# Side-chain swaps in an antibody Fv against a bacterial Pathogenicity locus protein

Target, the bacterial Pathogenicity locus protein: MKSDLLSIPGIGRTFVKDFARIGIHSISDLVGQDPSALYQSLCEVNAAEAHATSKNYLYVFRMAVYYANGGRDSTKLKWHVWKD

Starting Fv, numbered sequentially along each chain: VH: EVQLLESGGGLVQPGGSLRLSCAASGFTLSSSYPSWVRQAPGKGLEWVSSIFLDDGGTYYADSVKGRFTISRDNSKNTLYLQMNSLRAEDTAVYYCARLIGDDYGPIWVIRVWGQGTTVTVSS VL: QAVLTQPASLSASPGASASLTCTLRSGIRRRVLSVYWYQQKPGSPPQYLLRYYSPSVKQQGSGVPSRFSGSKDASANAGILLISGLQSEDEADYYCMILHSSAWVFGGGTKLTVL

In silico complex, binder last:
Amino acid sequence: MKSDLLSIPGIGRTFVKDFARIGIHSISDLVGQDPSALYQSLCEVNAAEAHATSKNYLYVFRMAVYYANGGRDSTKLKWHVWKD
Amino acid sequence: EVQLLESGGGLVQPGGSLRLSCAASGFTLSSSYPSWVRQAPGKGLEWVSSIFLDDGGTYYADSVKGRFTISRDNSKNTLYLQMNSLRAEDTAVYYCARLIGDDYGPIWVIRVWGQGTTVTVSS
Amino acid sequence: QAVLTQPASLSASPGASASLTCTLRSGIRRRVLSVYWYQQKPGSPPQYLLRYYSPSVKQQGSGVPSRFSGSKDASANAGILLISGLQSEDEADYYCMILHSSAWVFGGGTKLTVL
């Protein structure tokens, strides 16, 4: 079964698996979500497995939530433009 | 100065219709997530509806789905709420509100509220 | 069964602390939810106070005094608004809010009285 999360530009199967680990299974689950809270939740899951979490995940979450909220500006659908 | 000014409230019979307006100044509605929140007399706050970004669509509380329609006119910088099939429980002060994300995504805070417009549904 | 439950009222003395609870219905995962807090004084629209997800993921509203702070109580499945050094101007209604199932949900509100 293919996830609609794959429809988000730049989101591949690895990110879909990470979304599932924090309870995000669809684009509708991302609507209105707080990207910093999503990032912290992934950090907690990864830390429980003794893994660090790249800050790039925060930038991807910012982009993904923008898309879920209806954002379609192609210049904003690149994760690296969401860096601090 | 950022301002929201609601209008269009009034007295209406059950089953009737009413259209609320919210004029925005000092910011552009299309760059935010404009919303309606209501408060029945002596009661708490209830979110009613929001417009998200261009392709994000519109969202409604279960209590108003199918009866209320949120829209905006960007050329007039104005938010609307069309209310049909009104019921006594829709009696409330209706606030126009601005949900604002930060520069890096949505942090869903309501930072600007209008003064409200009163809707009374009574027979 | 309400999604968020707040006590209807709470009283506290000037200079003391008040701890306002916002209890999530069982089955709602608090760990993925930010809890938002609002203050409303009579005759006025609500004002945003703060949001809290974790000690490292939180935000204070602009102009909101530092004596207002947020936390969570895992054992009670609750968000908490702490107001320290209570002043008479803190007498107000306080609402919590979360995003649940693509809907913004407010608690019923707590009336804080400063005696």
């Amino acid at each position: 079964m293919k996830s609609d999360l794959l429809s988000i530009p730049g989101i591949g199967r690895t990110f879909v698996k990470d979304f599932a680990r924090i309870g995000i299974h669809s684009i509708s689950d991302l609507v209105g979500q707080d990207p910093s809270a999503l990032y912290q939740s992934l950090c907690e899951v990864n830390a429980a497995e003794a893994h660090a979490t790249s800050k790039n995940y925060l930038y991807v979450f910012r982009m993904a939530v923008y898309y879920a909220n209806g954002g379609r500006d192609s210049t904003k659908l690149k994760w690296h433009v969401w860096k601090d | 100065e950022v301002q929201l000014l609601e209008s269009g409230g009034g007295l209406v019979q059950p089953g009737g219709s009413l259209r609320l307006s919210c004029a925005a100044s000092g910011f552009t509605l299309s760059s935010s997530y404009p919303s309606w929140v209501r408060q029945a007399p002596g009661k708490g706050l209830e979110w009613v509806s929001s417009i998200f970004l261009d392709d994000g669509g519109t969202y409604y509380a279960d209590s108003v789905k199918g009866r209320f329609t949120i829209s905006r006119d960007n050329s007039k910088n104005t938010l609307y709420l069309q209310m049909n099939s009104l019921r006594a429980e829709d009696t409330a002060v209706y606030y126009c509100a601005r949900l604002i994300g930060d520069d890096y995504g949505p942090i869903w805070v309501i930072r600007v509220w209008g003064q409200g417009t009163t809707v009374t549904v009574s027979s | 069964q309400a999604v968020l439950t707040q006590p209807a009222s709470l009283s506290a003395s000037p200079g003391a602390s008040a701890s306002l609870t916002c209890t999530l219905r069982s089955g709602i995962r608090r760990r993925v939810l930010s809890v938002y807090w609002y203050q409303q004084k009579p005759g006025s629209p609500p004002q945003y106070l703060l949001r809290y997800y974790s000690p490292s993921v939180k935000q204070q509203g602009s102009g909101v005094p530092s004596r207002f702070s947020g936390s969570k109580d895992a054992s009670a499945n609750a968000g908490i608004l702490l107001i320290s050094g209570l002043q008479s101007e803190d007498e107000a209604d306080y609402y919590c809010m979360i995003l649940h199932s693509s809907a913004w949900v407010f608690g019923g509100g707590t009336k804080l009285t400063v005696l």

All structures and binding effects described here were computed rather than measured.

## Design 1

VL Val57Ile had a negative predicted effect, so the starting Fv remained the reference. In CDR-L2, Val57 had rested against Ser36 and Gln40 on a target helix. The variant could not be placed reliably, leaving it a guess that isoleucine's extra methyl group crowded this spot.

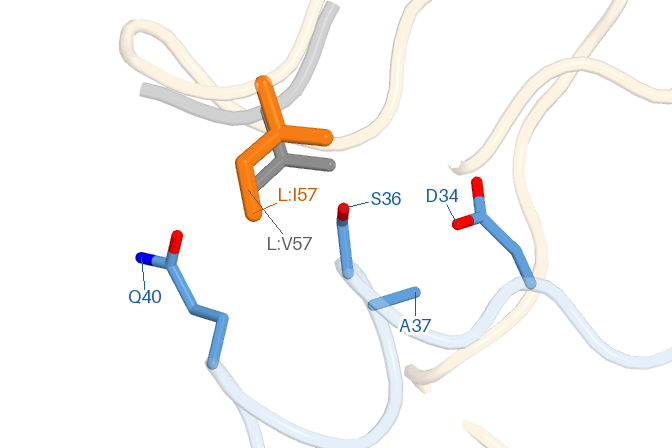
VL Val57Ile near target Ser36, Ala37 and Gln40, with the old side chain gray, the new one orange and target residues blue. In every panel, a dashed line is a polar contact in that particular model; only those that persist from model to model count as bonds in the text.

## Design 2

With VH Leu53Ile, the Fv was expected to be a weaker binder, and the swap was dropped. This CDR-H2 leucine had touched target Tyr66, Asn69, Gly70 and Gly71, with a backbone hydrogen bond to Asn69. No dependable complex emerged, but branching closer to the backbone may have spoiled that fit.

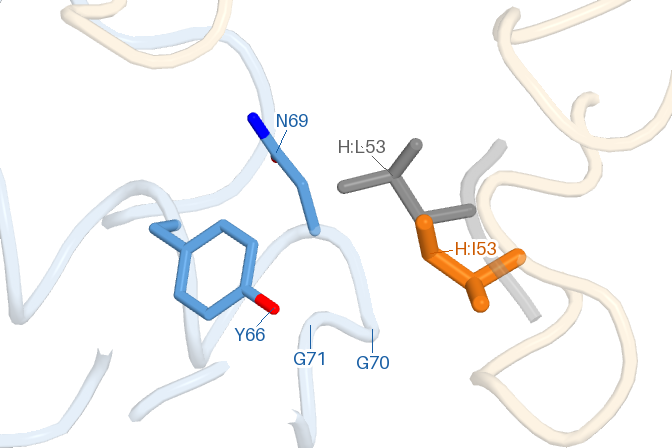
VH Leu53Ile beside target Tyr66, Asn69, Gly70 and Gly71.

## Design 3

VH Pro106Leu, VH Ile107Ala and VL Tyr53Phe together had a large positive predicted effect, and this design became the reference.

In CDR-H3, Pro106 had met target Pro35 and Val65. Leucine also reached target Arg62, Tyr66 and Trp82, plausibly filling a largely hydrophobic patch better. VH Ala107 touched target Asp34, whereas isoleucine had lacked a steady partner. In CDR-L2, Phe53 still lay against target Ala37 and Gln40, without tyrosine's hydrogen bond to the Ala37 backbone.

Elsewhere, new hydrogen bonds linked VH Tyr104, VH Trp108 and VL Arg31 to target Asp84, Gly32 and Ser41, respectively, while CDR-H2 loosened around target Tyr66 and Asn69. No single swap could be credited.

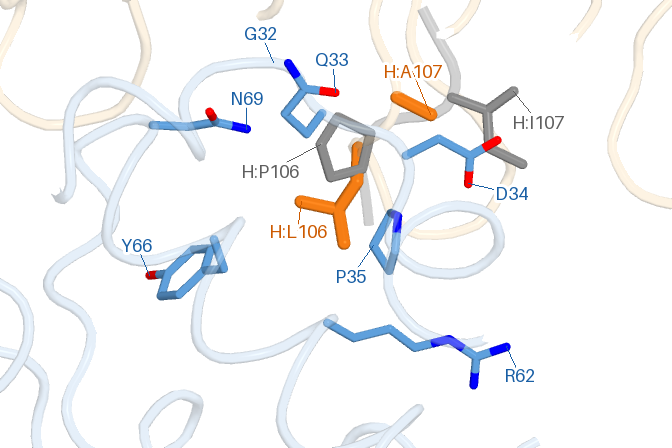
VH Pro106Leu and Ile107Ala among target Asp34, Pro35, Arg62 and Tyr66.

## Design 4

The predicted effect of VL Arg51Leu was strongly negative, and the reference stood. This framework arginine had only grazed target Asp34, and the variant's placement was uncertain, so contacts did not explain the size of the loss. Removing a positive charge near the aspartate may have mattered.

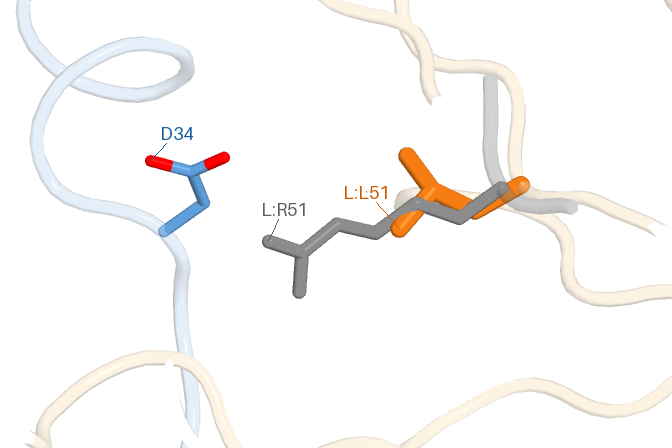
VL Arg51Leu next to target Asp34.

## Design 5

Combining VH Asp55Tyr, VL Val32His and VL Arg51Asn was expected to give a much weaker binder, so none was kept. In CDR-L1, Val32 had nestled against target Ile22, Ile24 and Leu38, a hydrophobic cluster probably ill suited to a larger, polar histidine. VH Asp55 had lightly touched target Gly70 and Arg72, as VL Arg51 had target Asp34. No trustworthy structure resulted, and the swaps' contributions stayed unresolved.

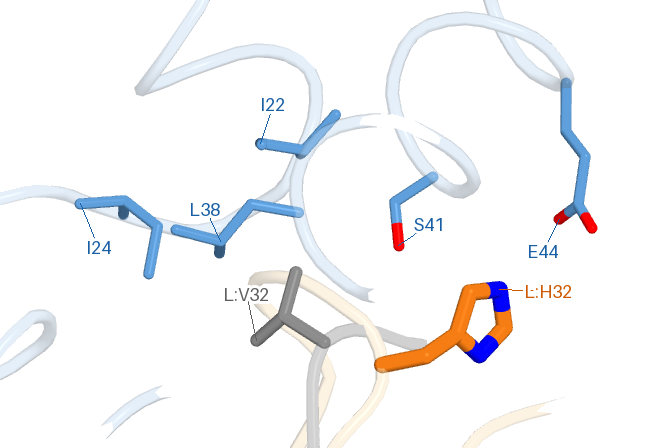
VL Val32His laid onto the reference pose, near target Ile22, Ile24 and Leu38.

## Design 6

VL Arg31Leu, Ser54Asn and Ser102Lys had a strongly negative predicted effect and were discarded. Each original residue had hydrogen-bonded to the target: VL Arg31 through its backbone to Ser41, VL Ser54 to Gln40, and VL Ser102 to Ser28. Lysine may have been too long for the close approach of CDR-L3, although the variant had no reliable binding mode to inspect.

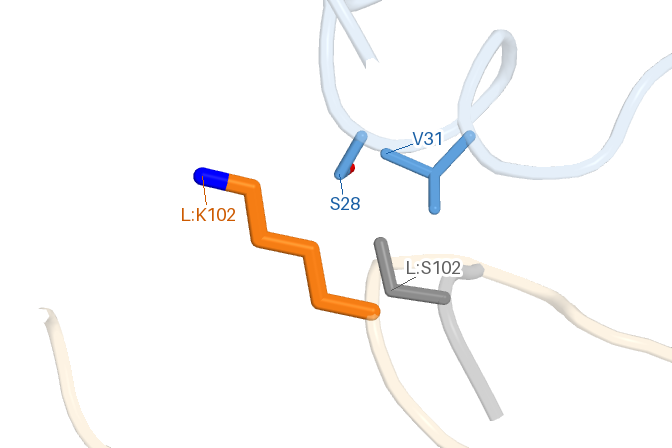
VL Ser102Lys beside target Ser28 and Val31.

## Design 7

An Fv carrying VL Val32Pro and Phe53Tyr was expected to be a far weaker binder, leaving the reference unchanged. Proline kept target Leu38, met Ala37 and Ser41, and formed a backbone hydrogen bond to Gln33, but lost Ile22 and Ile24. Tyrosine touched target Ala37 and Gln40 just as phenylalanine had. VL Arg31, VL Leu99 and VH Trp108 lost backbone hydrogen bonds to the target, perhaps because proline reshaped CDR-L1.

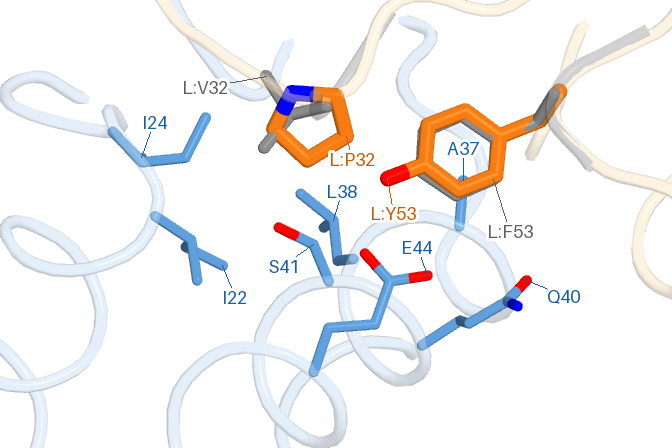
VL Val32Pro and Phe53Tyr with target Ile22, Ile24, Ala37, Leu38 and Gln40.

## Design 8

For VH Leu53Asp, the predicted effect was large and negative, so leucine stayed. It had lain against target Asn69 and Gly70, while aspartate's contacts could not be established. Together with the isoleucine result, this suggested that both leucine's shape and its nonpolar character mattered.

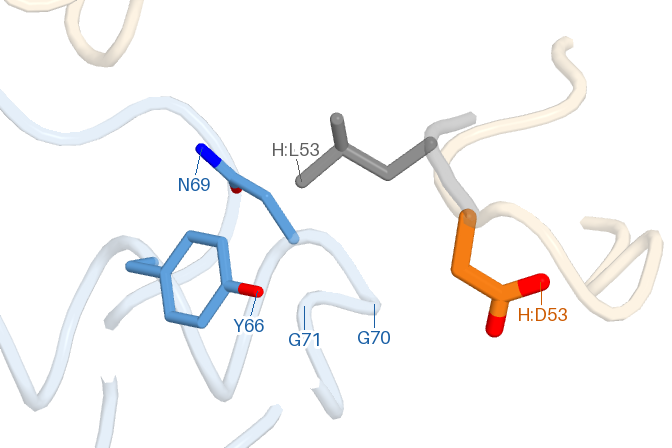
VH Leu53Asp near target Tyr66, Asn69, Gly70 and Gly71.

## Design 9

A much weaker binder was expected from VH Leu53Ala, VH Leu106Gly and VL Leu99Gln, and the set was dropped. The leucines had covered, respectively, target Asn69 and Gly70, the patch around Pro35 and Trp82, and Gly32. Stripping away so much nonpolar surface was a plausible cause, though the new complex was too uncertain to interpret.

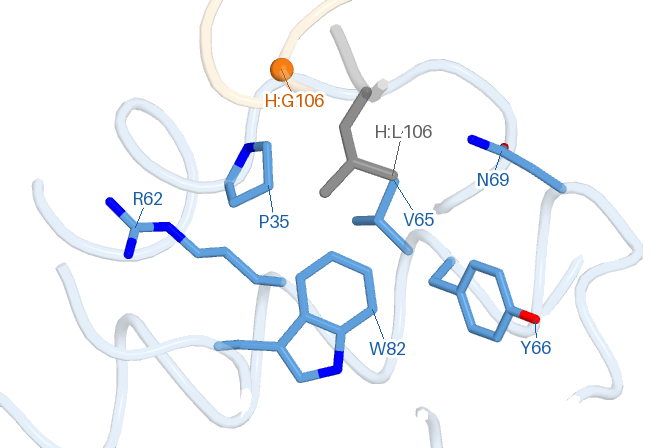
VH Leu106Gly laid onto the reference pose, among target Pro35, Arg62, Val65, Tyr66 and Trp82.

## Design 10

VL Arg31Glu had a strongly negative predicted effect and was not retained. Arginine's hydrogen bond to target Ser41 had used the backbone, which glutamate shares, so that contact did not explain the result. The charge reversal may have been unfavorable, but no convincing structure was available to check.

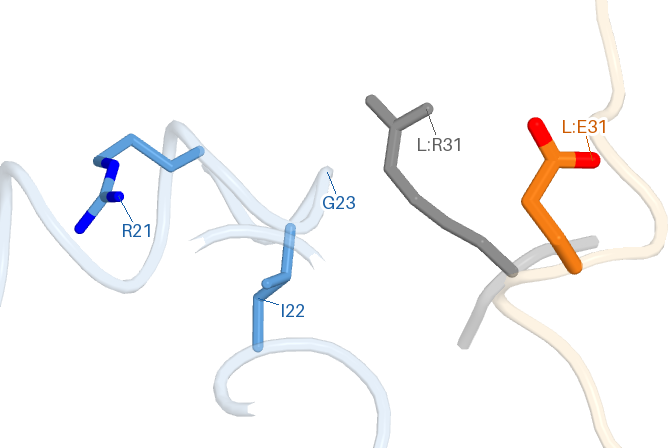
VL Arg31Glu alongside target Arg21, Ile22 and Gly23.

## Design 11

With VL Ser102Ala, the Fv was expected to be a stronger binder and became the reference. The CDR-L3 serine's side-chain hydrogen bond to the backbone of target Ser28 disappeared. Alanine preserved the bond between the backbones and the contact with target Val31, and also nestled against Ser28. The hydroxyl's bond may not have repaid the cost of shedding water.

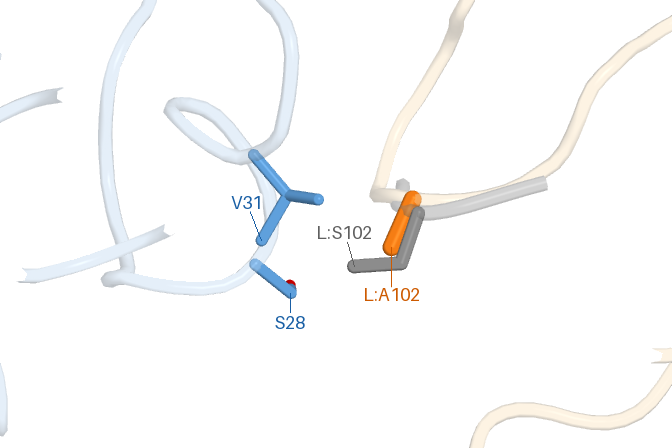
VL Ser102Ala with target Ser28 and Val31.

## Design 12

The predicted effect of VH Leu106Val with VL Leu99Tyr was positive, and both entered the reference. Valine held on to target Pro35, Tyr66 and Trp82 but gave up Arg62, Val65 and a backbone hydrogen bond to Asn69. In CDR-L3, tyrosine reproduced leucine's contact with target Gly32 and its backbone hydrogen bond to Gln33.

VH Leu53 regained target Tyr66, Gly71 and its backbone bond to Asn69, and VH Asp102 no longer sat near the like-charged target Asp34. These changes may have outweighed hydrogen bonds lost by VH Tyr104 and Trp108, but neither swap was tested alone.

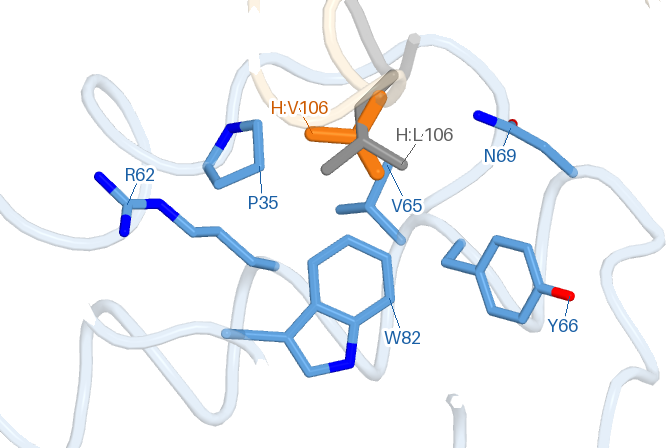
VH Leu106Val among target Pro35, Arg62, Val65, Tyr66 and Trp82.

## Design 13

On its own, VH Asp55Tyr was expected to yield a much weaker binder, so aspartate remained. Tyrosine kept this CDR-H2 position's contacts with target Gly70 and Arg72, including the backbone hydrogen bond to Gly70, but could not form the salt bridge to Arg72. Neighboring VH Asp54 also lost hydrogen bonds to target Tyr66 and Gly70. New bonds from VH Tyr33 and VL Ser34 apparently did not compensate.

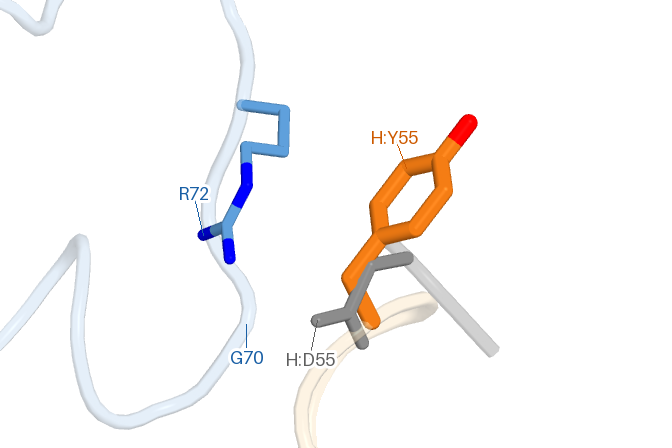
VH Asp55Tyr beside target Gly70 and Arg72.

## Design 14

VH Phe52Trp, VH Tyr104Asp and VL Ser54Asn had a large negative predicted effect, and the reference held. VH Phe52 had leaned on target Val31 and Asn69, VH Tyr104 had engaged target Arg62, Trp82 and Asp84, and VL Ser54 had hydrogen-bonded to target Gln40. The variant's position was unclear, but either added bulk or lost aromatic packing could have contributed.

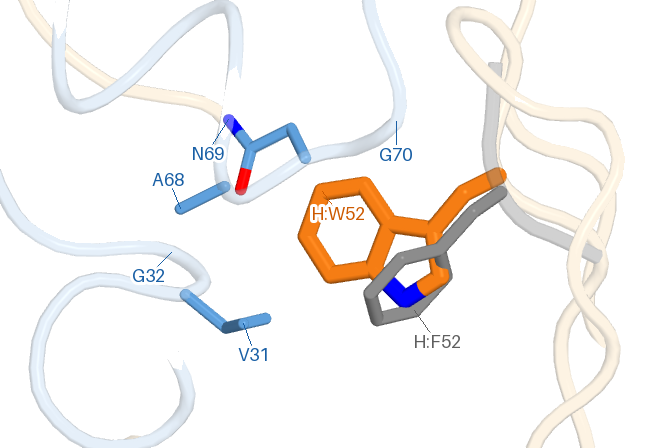
VH Phe52Trp laid onto the reference pose, near target Val31, Gly32 and Asn69.

## Design 15

With VH Tyr104Asp, Val106Ala and Ala107Ser, a far weaker binder was expected, and all were discarded. The Fv shifted on the target. VH Asp104 and Ser107 found no stable partners, while Ala106 merely brushed target Arg62 instead of covering Pro35, Tyr66 and Trp82. A less hydrophobic CDR-H3 seemed unable to hold this patch.

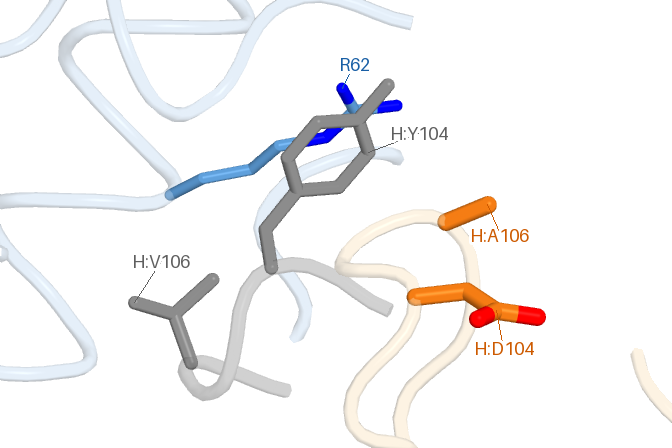
VH Val106Ala and Tyr104Asp near target Arg62, with the old binder laid onto the new pose.

## Design 16

VH Tyr104Leu with VH Arg111Asp had a negative predicted effect and was not carried forward. Leucine only skimmed target Arg62 and Trp82, against which tyrosine had lain, and lacked a hydroxyl to bond with target Asp84. VH position 111 made no lasting target contact before or after, although its charge reversal could have acted indirectly.

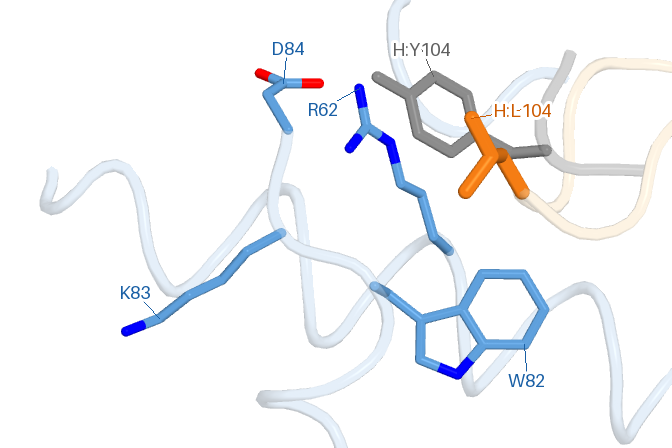
VH Tyr104Leu with target Arg62, Trp82, Lys83 and Asp84.

## Design 17

Pairing VH Tyr33Thr with VH Asp55Asn was expected to make a much weaker binder, so the reference stayed. In CDR-H1, the shorter threonine lost tyrosine's contact with target Asn69. Asparagine still touched target Gly70 and Arg72, but without the backbone hydrogen bond or salt bridge, and VH Asp54 again lost its bonds to target Tyr66 and Gly70. The resemblance to design 13 suggested that the charge of VH Asp55 helped seat CDR-H2.

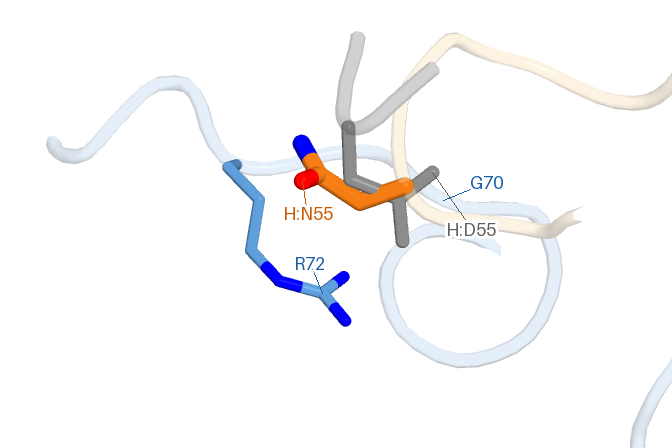
VH Asp55Asn next to target Gly70 and Arg72.

## The final Fv and what the target wants

Design 12 was the best overall and was expected to be a much stronger binder than the starting Fv. It carried VH Pro106Val and Ile107Ala, plus VL Tyr53Phe, Leu99Tyr and Ser102Ala, and its interface was modelled with confidence.

Final sequence: VH: EVQLLESGGGLVQPGGSLRLSCAASGFTLSSSYPSWVRQAPGKGLEWVSSIFLDDGGTYYADSVKGRFTISRDNSKNTLYLQMNSLRAEDTAVYYCARLIGDDYGVAWVIRVWGQGTTVTVSS VL: QAVLTQPASLSASPGASASLTCTLRSGIRRRVLSVYWYQQKPGSPPQYLLRYFSPSVKQQGSGVPSRFSGSKDASANAGILLISGLQSEDEADYYCMIYHSAAWVFGGGTKLTVL

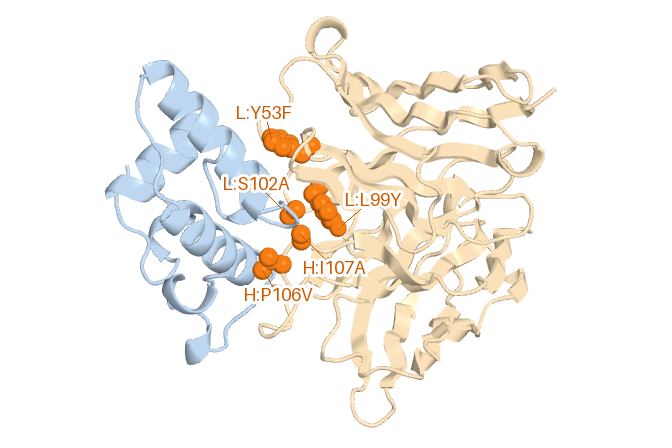
The whole final complex, with the target pale blue, the binder pale orange and side chains that differ from the start as orange spheres.

In CDR-H3, the predictions favored tyrosine at VH 104, facing target Arg62, Trp82 and Asp84, and valine or leucine at VH 106, against target Pro35, Tyr66 and Trp82. In CDR-H2, they favored leucine at VH 53, beside target Asn69 and Gly70, and negatively charged aspartate at VH 55, paired with target Arg72.

On the light chain, they favored arginine at VL 51 near target Asp34, arginine at VL 31, and compact nonpolar residues elsewhere: valine at VL 32 against target Ile22 and Leu38, and alanine at VL 102 by target Ser28 and Val31. The evidence for VH 104, VH 106 and VL 32 came only from combined swaps.

The predictions argued against removing the charge at VH 55 or VL 51, reversing it at VL 31, trading away the packing side chains of CDR-H3, and assuming that isoleucine could stand in for VH Leu53 or VL Val57.